Substitutions in a minibinder against a Burkholderiales acyl-CoA thioesterase

Target, acyl-CoA thioesterase from Burkholderiales: MLSYVHPVRIGFGDCDPAGIVYYPNFFRWFDDAVHAMFFSIGESHDRSREQDLIVWPLADAGASFRAPARYNECIEIHSRVESFTAKTFRVAHRAMRGDTLLAEGWEVRFIGEPHPDDPKRMRAIPLPESLRRLFDDTAAPSAQP

Starting minibinder: GYDVLIGLAIIDGRVSLVKILAKDGEVIAQEPVLKNATKEEAKEEIKKIAKEYKNALNIESLLKKLN

Computed backbone of the complex, before any changes:
Amino acid sequence: MLSYVHPVRIGFGDCDPAGIVYYPNFFRWFDDAVHAMFFSIGESHDRSREQDLIVWPLADAGASFRAPARYNECIEIHSRVESFTAKTFRVAHRAMRGDTLLAEGWEVRFIGEPHPDDPKRMRAIPLPESLRRLFDDTAAPSAQP
Amino acid sequence: GYDVLIGLAIIDGRVSLVKILAKDGEVIAQEPVLKNATKEEAKEEIKKIAKEYKNALNIESLLKKLN
Repeated sequence: MLSYVHPVRIGFGDCDPAGIVYYPNFFRWFDDAVHAMFFSIGESHDRSREQDLIVWPLADAGASFRAPARYNECIEIHSRVESFTAKTFRVAHRAMRGDTLLAEGWEVRFIGEPHPDDPKRMRAIPLPESLRRLFDDTAAPSAQP
Repeated sequence: GYDVLIGLAIIDGRVSLVKILAKDGEVIAQEPVLKNATKEEAKEEIKKIAKEYKNALNIESLLKKLN
């Protein structure tokens, strides 16, 4: 199973005038965490771009917000790939300040290619075998964050 | 100046580390510093980064996670 801890130092521009994080920035940080997670294991956006693939478009997402986060705090986005299908994978996210849960979310993502009938459109492809092996936890102990 | 942070990935019990350079909350650079290592190797690399960068963040959190 693939998991990742993504650190964030909350900047001035991430907050409203009271210094509390503007909630859409949690979705930005979830997106950052997914890209950094794959970067850390060698599945970079640049490599997929050279293969004429589009990584990792969002098919669906949601979140629940539990506690406020503030300017200058250091937080962590704890991400894991919790499930996958033939063409999609689901990432679970927990935004943490120490042991305090600030937000939790999920994303459903896929790999796109230009649509064969219209190159301005995109279609999902089956997950490559190499990626499916990374998501499969049947061969190793669980390393849940 | 700049913040130094560490991203930590785990797959099949192996650890990969990314050094992240950020300013004003914006990531400006990422560098892989360890790939597919044991937890002990990852702890040692995190300690090296902490010695090199006195302003490195999230060090204690990551060491706790690797215990």

Every structure here, and every gain, loss or tie, is a computational estimate rather than a measurement.

1. The first mutant combined D3E and K64H. Binder Asp3, on the first strand, formed a salt bridge with target Arg9, and Lys64, on the second helix, formed one with target Asp99. Predicted affinity was far lower, so the starting design remained the running best. Glu3 kept its bridge, while His64 had no steady partner. The lost charge pair may have mattered, but neither substitution was tested alone.

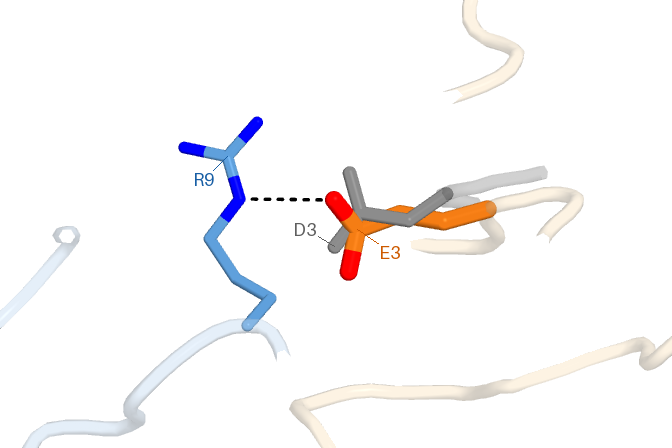
D3E beside target Arg9, with the old side chain in gray, the new one in orange and target residues in blue. Only one of the repeated predictions is pictured each time, with dashes for its possible hydrogen bonds; only those that persist from model to model count as bonds in the text.

2. G7N and L8I both fell on the first strand. Gly7 only grazed target Tyr4, Val5 and Pro7, while Leu8 shared a backbone hydrogen bond with Val5. The modelled interface deteriorated sharply. The binder could not be placed reliably, perhaps because a side chain at position 7 crowded the paired strands.

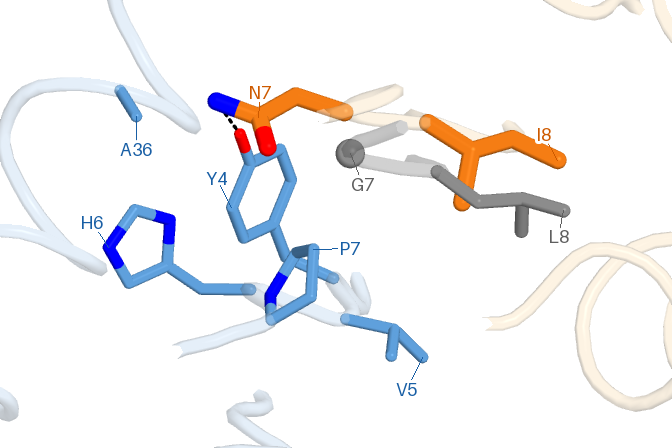
G7N and L8I near target Tyr4, Val5, His6, Pro7 and Ala36.

3. Q30E added a charge on the third strand, where Gln30 rested against target Phe39. Predicted affinity was about the same, and the substitution was not kept. Glu30 made the same contact, which suggests that the amide was unimportant.

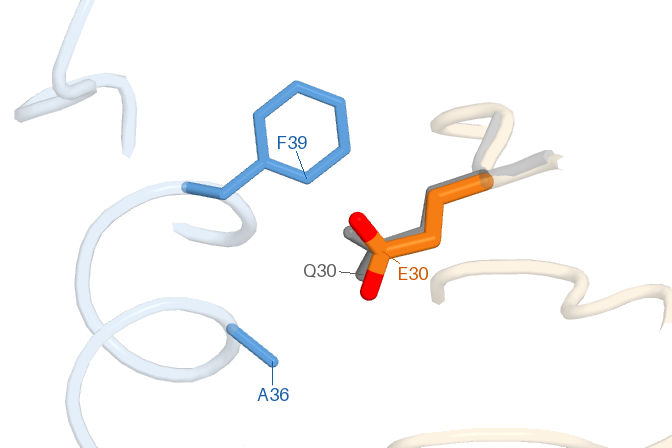
Q30E with target Ala36 and Phe39.

4. D3P and L5F replaced the binder's partners for target Arg9 and Pro7, respectively. This mutant was expected to be a much weaker binder, and no dependable binding mode emerged. Proline removes both the charge and a backbone NH, and phenylalanine needs more room than leucine, so either could have been responsible.

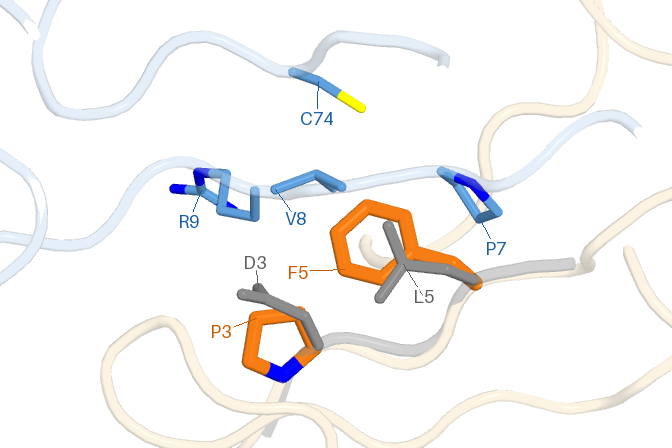
D3P and L5F, laid onto the earlier design's pose, near target Pro7, Val8, Arg9 and Cys74.

5. I20M altered a second-strand residue that leaned on target Pro7. The modelled interface neither improved nor deteriorated, and Ile20 stayed. Met20 reached target His6 as well as Pro7, and binder Ser16 met target Ser40. The site apparently tolerated a flexible hydrophobic chain without rewarding the extra contacts.

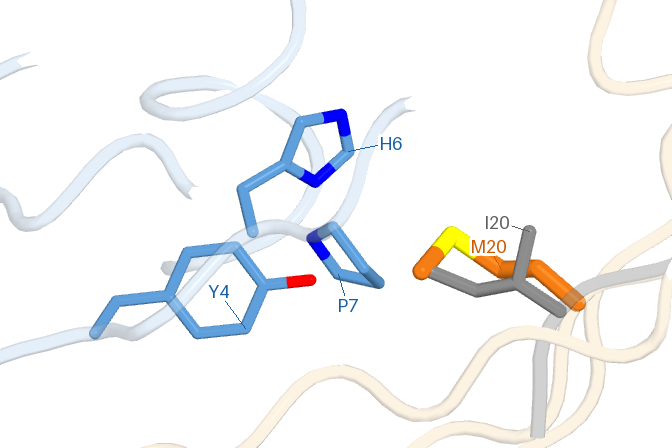
I20M with target Tyr4, His6 and Pro7.

6. I20L came with D24L, in a binder loop where Asp24 only brushed target Gly11. Ile20 had been lying against target Pro7. Predicted affinity fell a long way, and the mutant's position on the target was uncertain. Since methionine was tolerated at position 20, losing a turn-friendly aspartate is a plausible cause, though leucine's shape could also have fitted poorly.

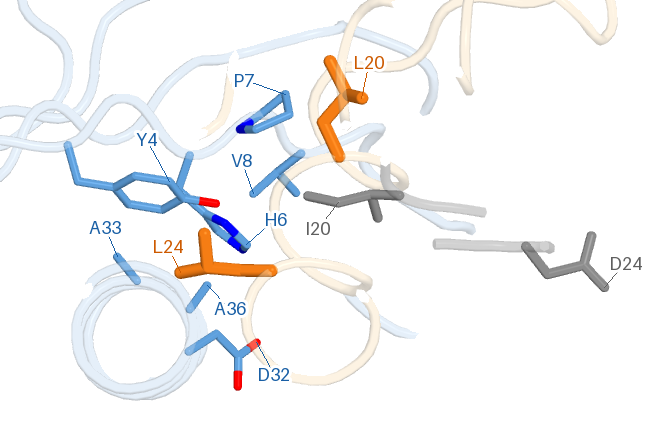
I20L and D24L, laid onto the earlier design's pose, with target residues including Tyr4, His6, Pro7 and Val8.

7. L8H alone changed the residue whose backbone bonded to target Val5. The mutant was expected to be a weaker binder. His8 kept that bond and added packing against Val5, while binder Leu5 reached target Val8 and binder Lys35 bonded to the backbone of target Ile41. However, binder Ile10, Leu57 and Ser61 lost their links to target Ser3, Cys74 and Glu76, respectively. The polar ring probably shifted how the binder sat.

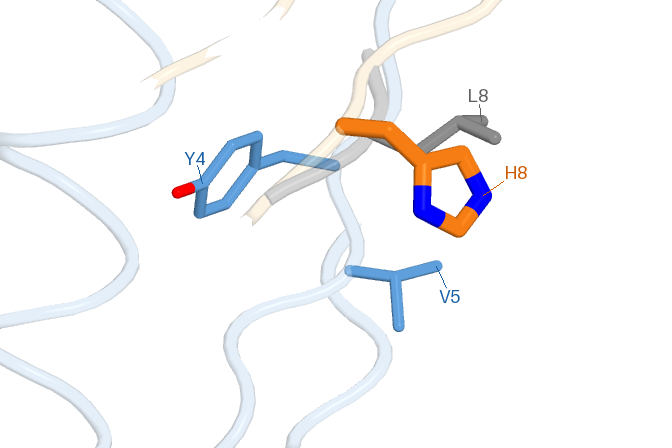
L8H beside target Tyr4 and Val5.

8. A9V was paired with N58K. Ala9, on the first strand, lightly touched target Ser3, Tyr4, Ser40 and Ile41, and the loop residue Asn58 lay against target Pro7. The modelled interface deteriorated badly, leaving no trustworthy arrangement to inspect. Valine may have been too bulky, or lysine unwelcome near Pro7.

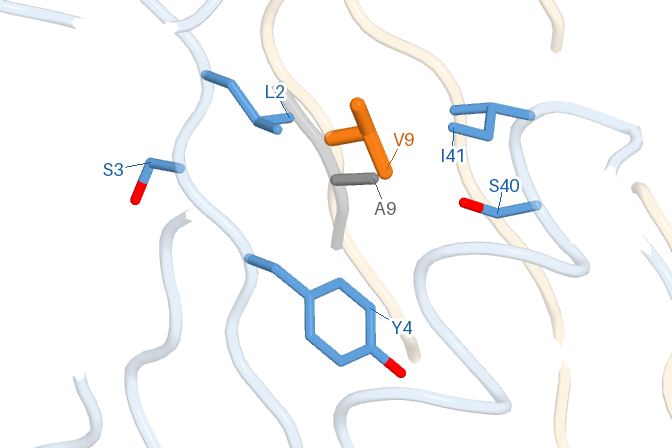
A9V among target Leu2, Ser3, Tyr4, Ser40 and Ile41.

9. This mutant carried I6T and Q30N. Ile6, on the first strand, skimmed target Val5 and Pro7, and Gln30 contacted target Phe39. Predicted affinity was essentially unchanged, and neither substitution was carried forward. Both new residues kept the old contacts, so these positions seemed to accept smaller polar side chains.

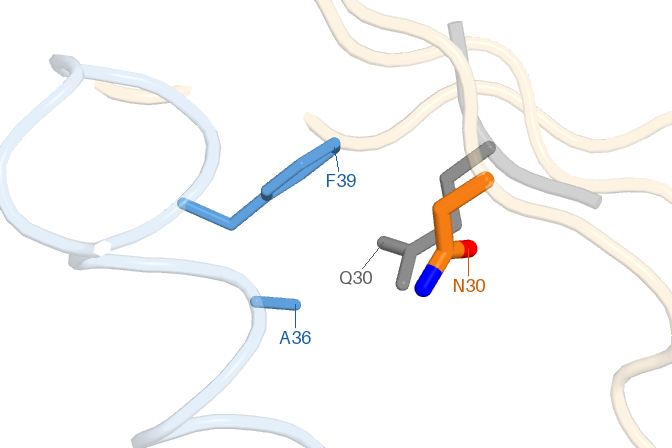
Q30N with target Ala36 and Phe39.

10. D3W replaced the aspartate bridging to target Arg9, and G25E filled a loop position that barely reached target Arg9 and Gly11. The pair gave a far lower predicted affinity. Trp3 still lay against Arg9 but could not form a salt bridge. Glu25 touched Gly11 and bonded to the backbone of target Phe12. Those gains may have been outweighed by the lost bridge or by strain in a loop deprived of glycine.

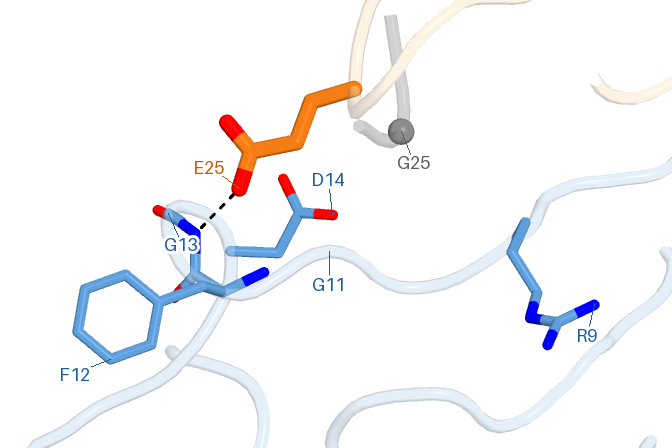
G25E near target Arg9, Gly11, Phe12, Gly13 and Asp14.

11. I6F and A9F put two rings on the first strand, where Ile6 had grazed target Val5 and Pro7, and Ala9 target Ser3, Tyr4, Ser40 and Ile41. The modelled interface deteriorated greatly. Phe6 stayed marginal, while Phe9 pressed against target Tyr4, Ala36, Met37 and Ser40, and binder Asn58 bonded to target Glu76. Meanwhile binder Ile11 lost target Leu134, and binder Val18 lost target Phe39 and Ser40. Phe9 may have propped the surfaces apart.

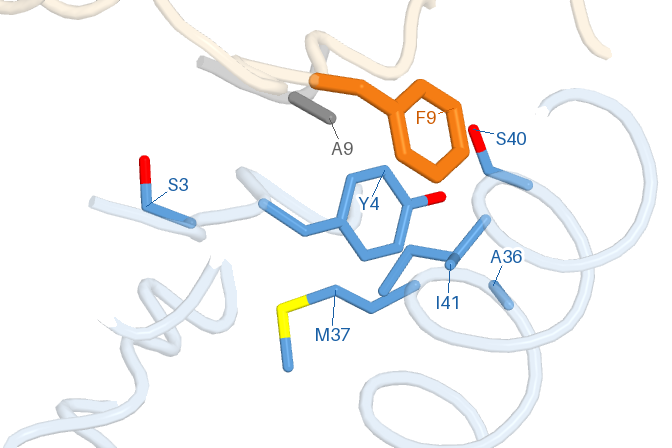
A9F among target Ser3, Tyr4, Ala36, Met37, Ser40 and Ile41.

12. K65I changed a second-helix lysine that lay against target Val5. This mutant was expected to be a stronger binder and became the running best. Ile65 kept the same partner, and a compact, uncharged side chain probably suited the nonpolar valine better.

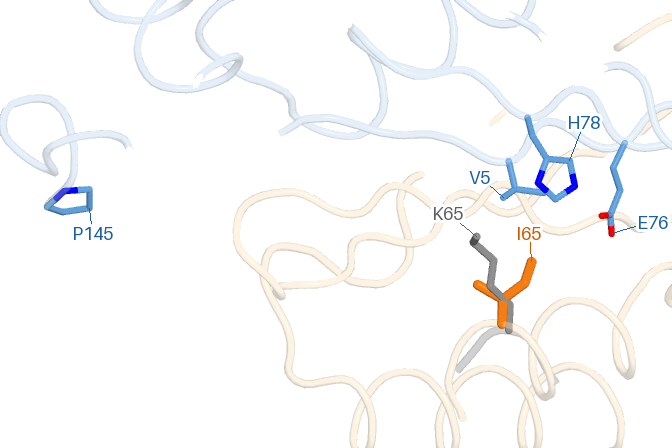
K65I with target Val5, Glu76, His78 and Pro145.

13. G7P and I11L were made on the Ile65 design. Gly7 had slight contact with target Tyr4, Val5 and Pro7, and Ile11, on the same strand, sat against target Leu2 and Leu134. Predicted affinity was lower. Leu11 kept both partners, and the new proline met target Tyr4 and Pro7. Binder Ala9 settled against target Tyr4 and binder Asp12 bonded to the backbone of target Met1, but binder Ile20 lost target Pro7. Proline, a poor strand former, is the likelier cause.

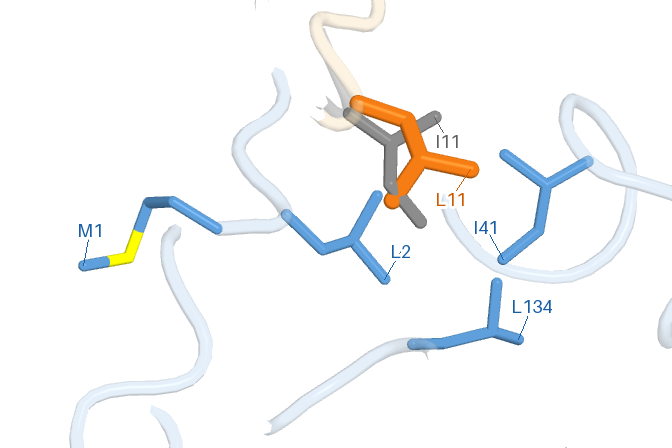
I11L with target Met1, Leu2, Ile41 and Leu134.

14. V18T introduced a hydroxyl on the second strand, where Val18 touched target Phe39 and Ser40. The modelled interface held level, and Val18 was retained. Thr18 contacted only Phe39, its valine-like shape presumably being sufficient.

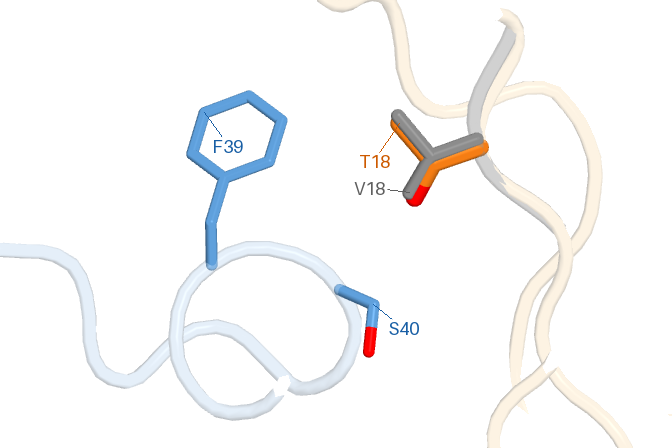
V18T beside target Phe39 and Ser40.

15. D3A and L8H altered the residues that bridged to target Arg9 and paired with target Val5. The mutant was expected to be a far weaker binder, and its placement was unreliable. L8H alone had cost less in the starting design, which suggests that removing the Asp3 charge added to the damage.

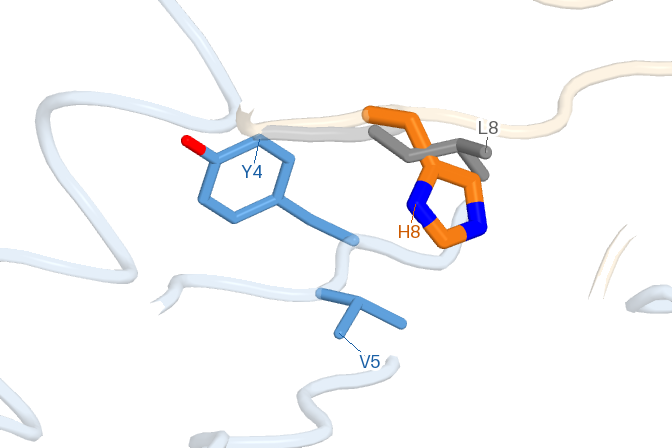
L8H with target Tyr4 and Val5.

16. I10M was combined with Q30E. Ile10 made a backbone hydrogen bond with target Ser3, and Gln30 rested on target Phe39. The modelled interface improved, and both substitutions entered the running best. Since Q30E alone had been neutral earlier, Met10 is the more likely contributor, but the contacts were unchanged and do not explain the gain.

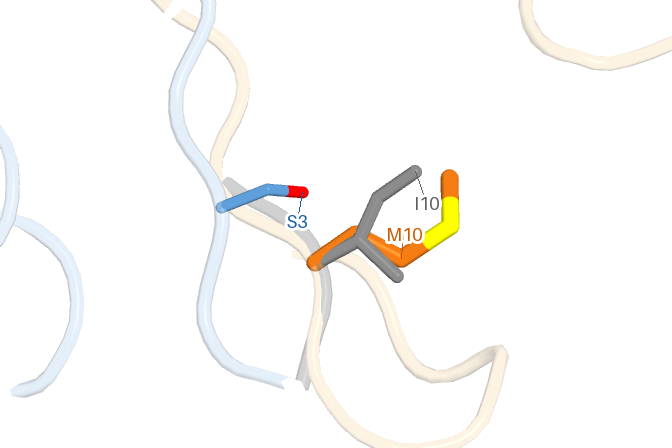
I10M beside target Ser3.

17. D3W and G7L enlarged the salt-bridge partner of target Arg9 and the glycine that skirted target Tyr4, Val5 and Pro7. Predicted affinity dropped steeply, and no credible complex was obtained. Lost charge pairing, crowding at position 7, or both could account for this.

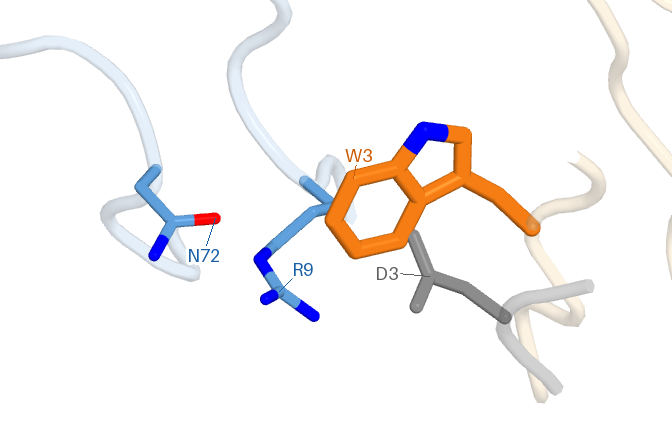
D3W, laid onto the earlier design's pose, near target Arg9 and Asn72.

18. I11L was paired with D12R. In the running best, Ile11 touched target Leu2 and Ile41, and the loop residue Asp12 sat near the like-charged target Asp137. Predicted affinity was higher, and both substitutions were kept. Leu11 nestled against target Leu2 and Leu134, while Arg12 bonded to the backbone of target Arg133 and Asp136. Replacing repulsion with hydrogen bonds plausibly helped, although the two contributions were not separated.

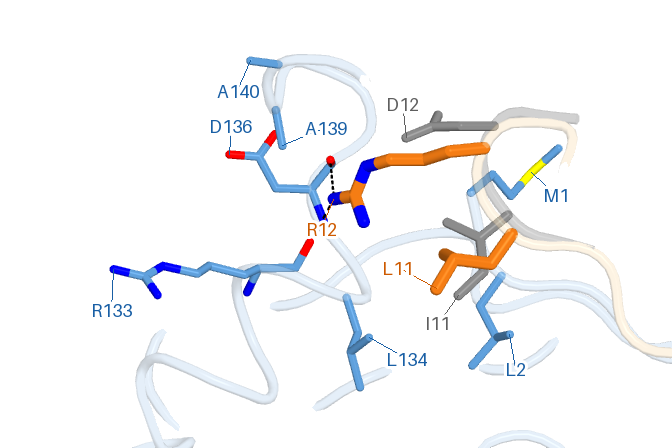
I11L and D12R with target Met1, Leu2, Arg133, Leu134, Asp136, Ala139 and Ala140.

Mutant 18 was the best design overall, carrying I10M, I11L, D12R, Q30E and K65I. It had a confidently modelled interface and was expected to be a far stronger binder than the starting design.

Final minibinder: GYDVLIGLAMLRGRVSLVKILAKDGEVIAEEPVLKNATKEEAKEEIKKIAKEYKNALNIESLLKILN

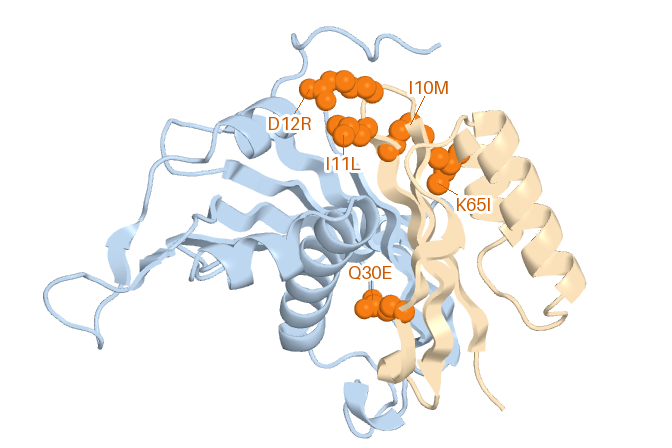
The final complex, with the target in pale blue, the binder in pale orange and side chains that differ from the start as orange spheres.

For this target, the predictions favored strand pairing, with the backbones of binder Leu8 and Met10 bonded to target Val5 and Ser3. Nonpolar side chains surrounded that core: binder Leu5 and Ile20 on target Pro7, Leu62 and Ile65 on target Val5, Leu11 on target Leu2 and Leu134, Val18 and Pro32 on target Phe39, and Leu57 on target Arg9 and Cys74. Binder Asn58 also touched target Pro7. The polar anchors were binder Asp3 with target Arg9, Ser61 with target Glu76, and Arg12 with the backbone of target Arg133 and Asp136. Binder positions 18, 20 and 30 tolerated some similar replacements.

The predictions disfavored histidine at binder position 8. They also argued for keeping Asp3 and Lys64, leaving Gly7 and Ala9 small, and avoiding an acid at position 12, though that evidence came entirely from paired substitutions. New contacts tended not to pay when established ones were lost in exchange.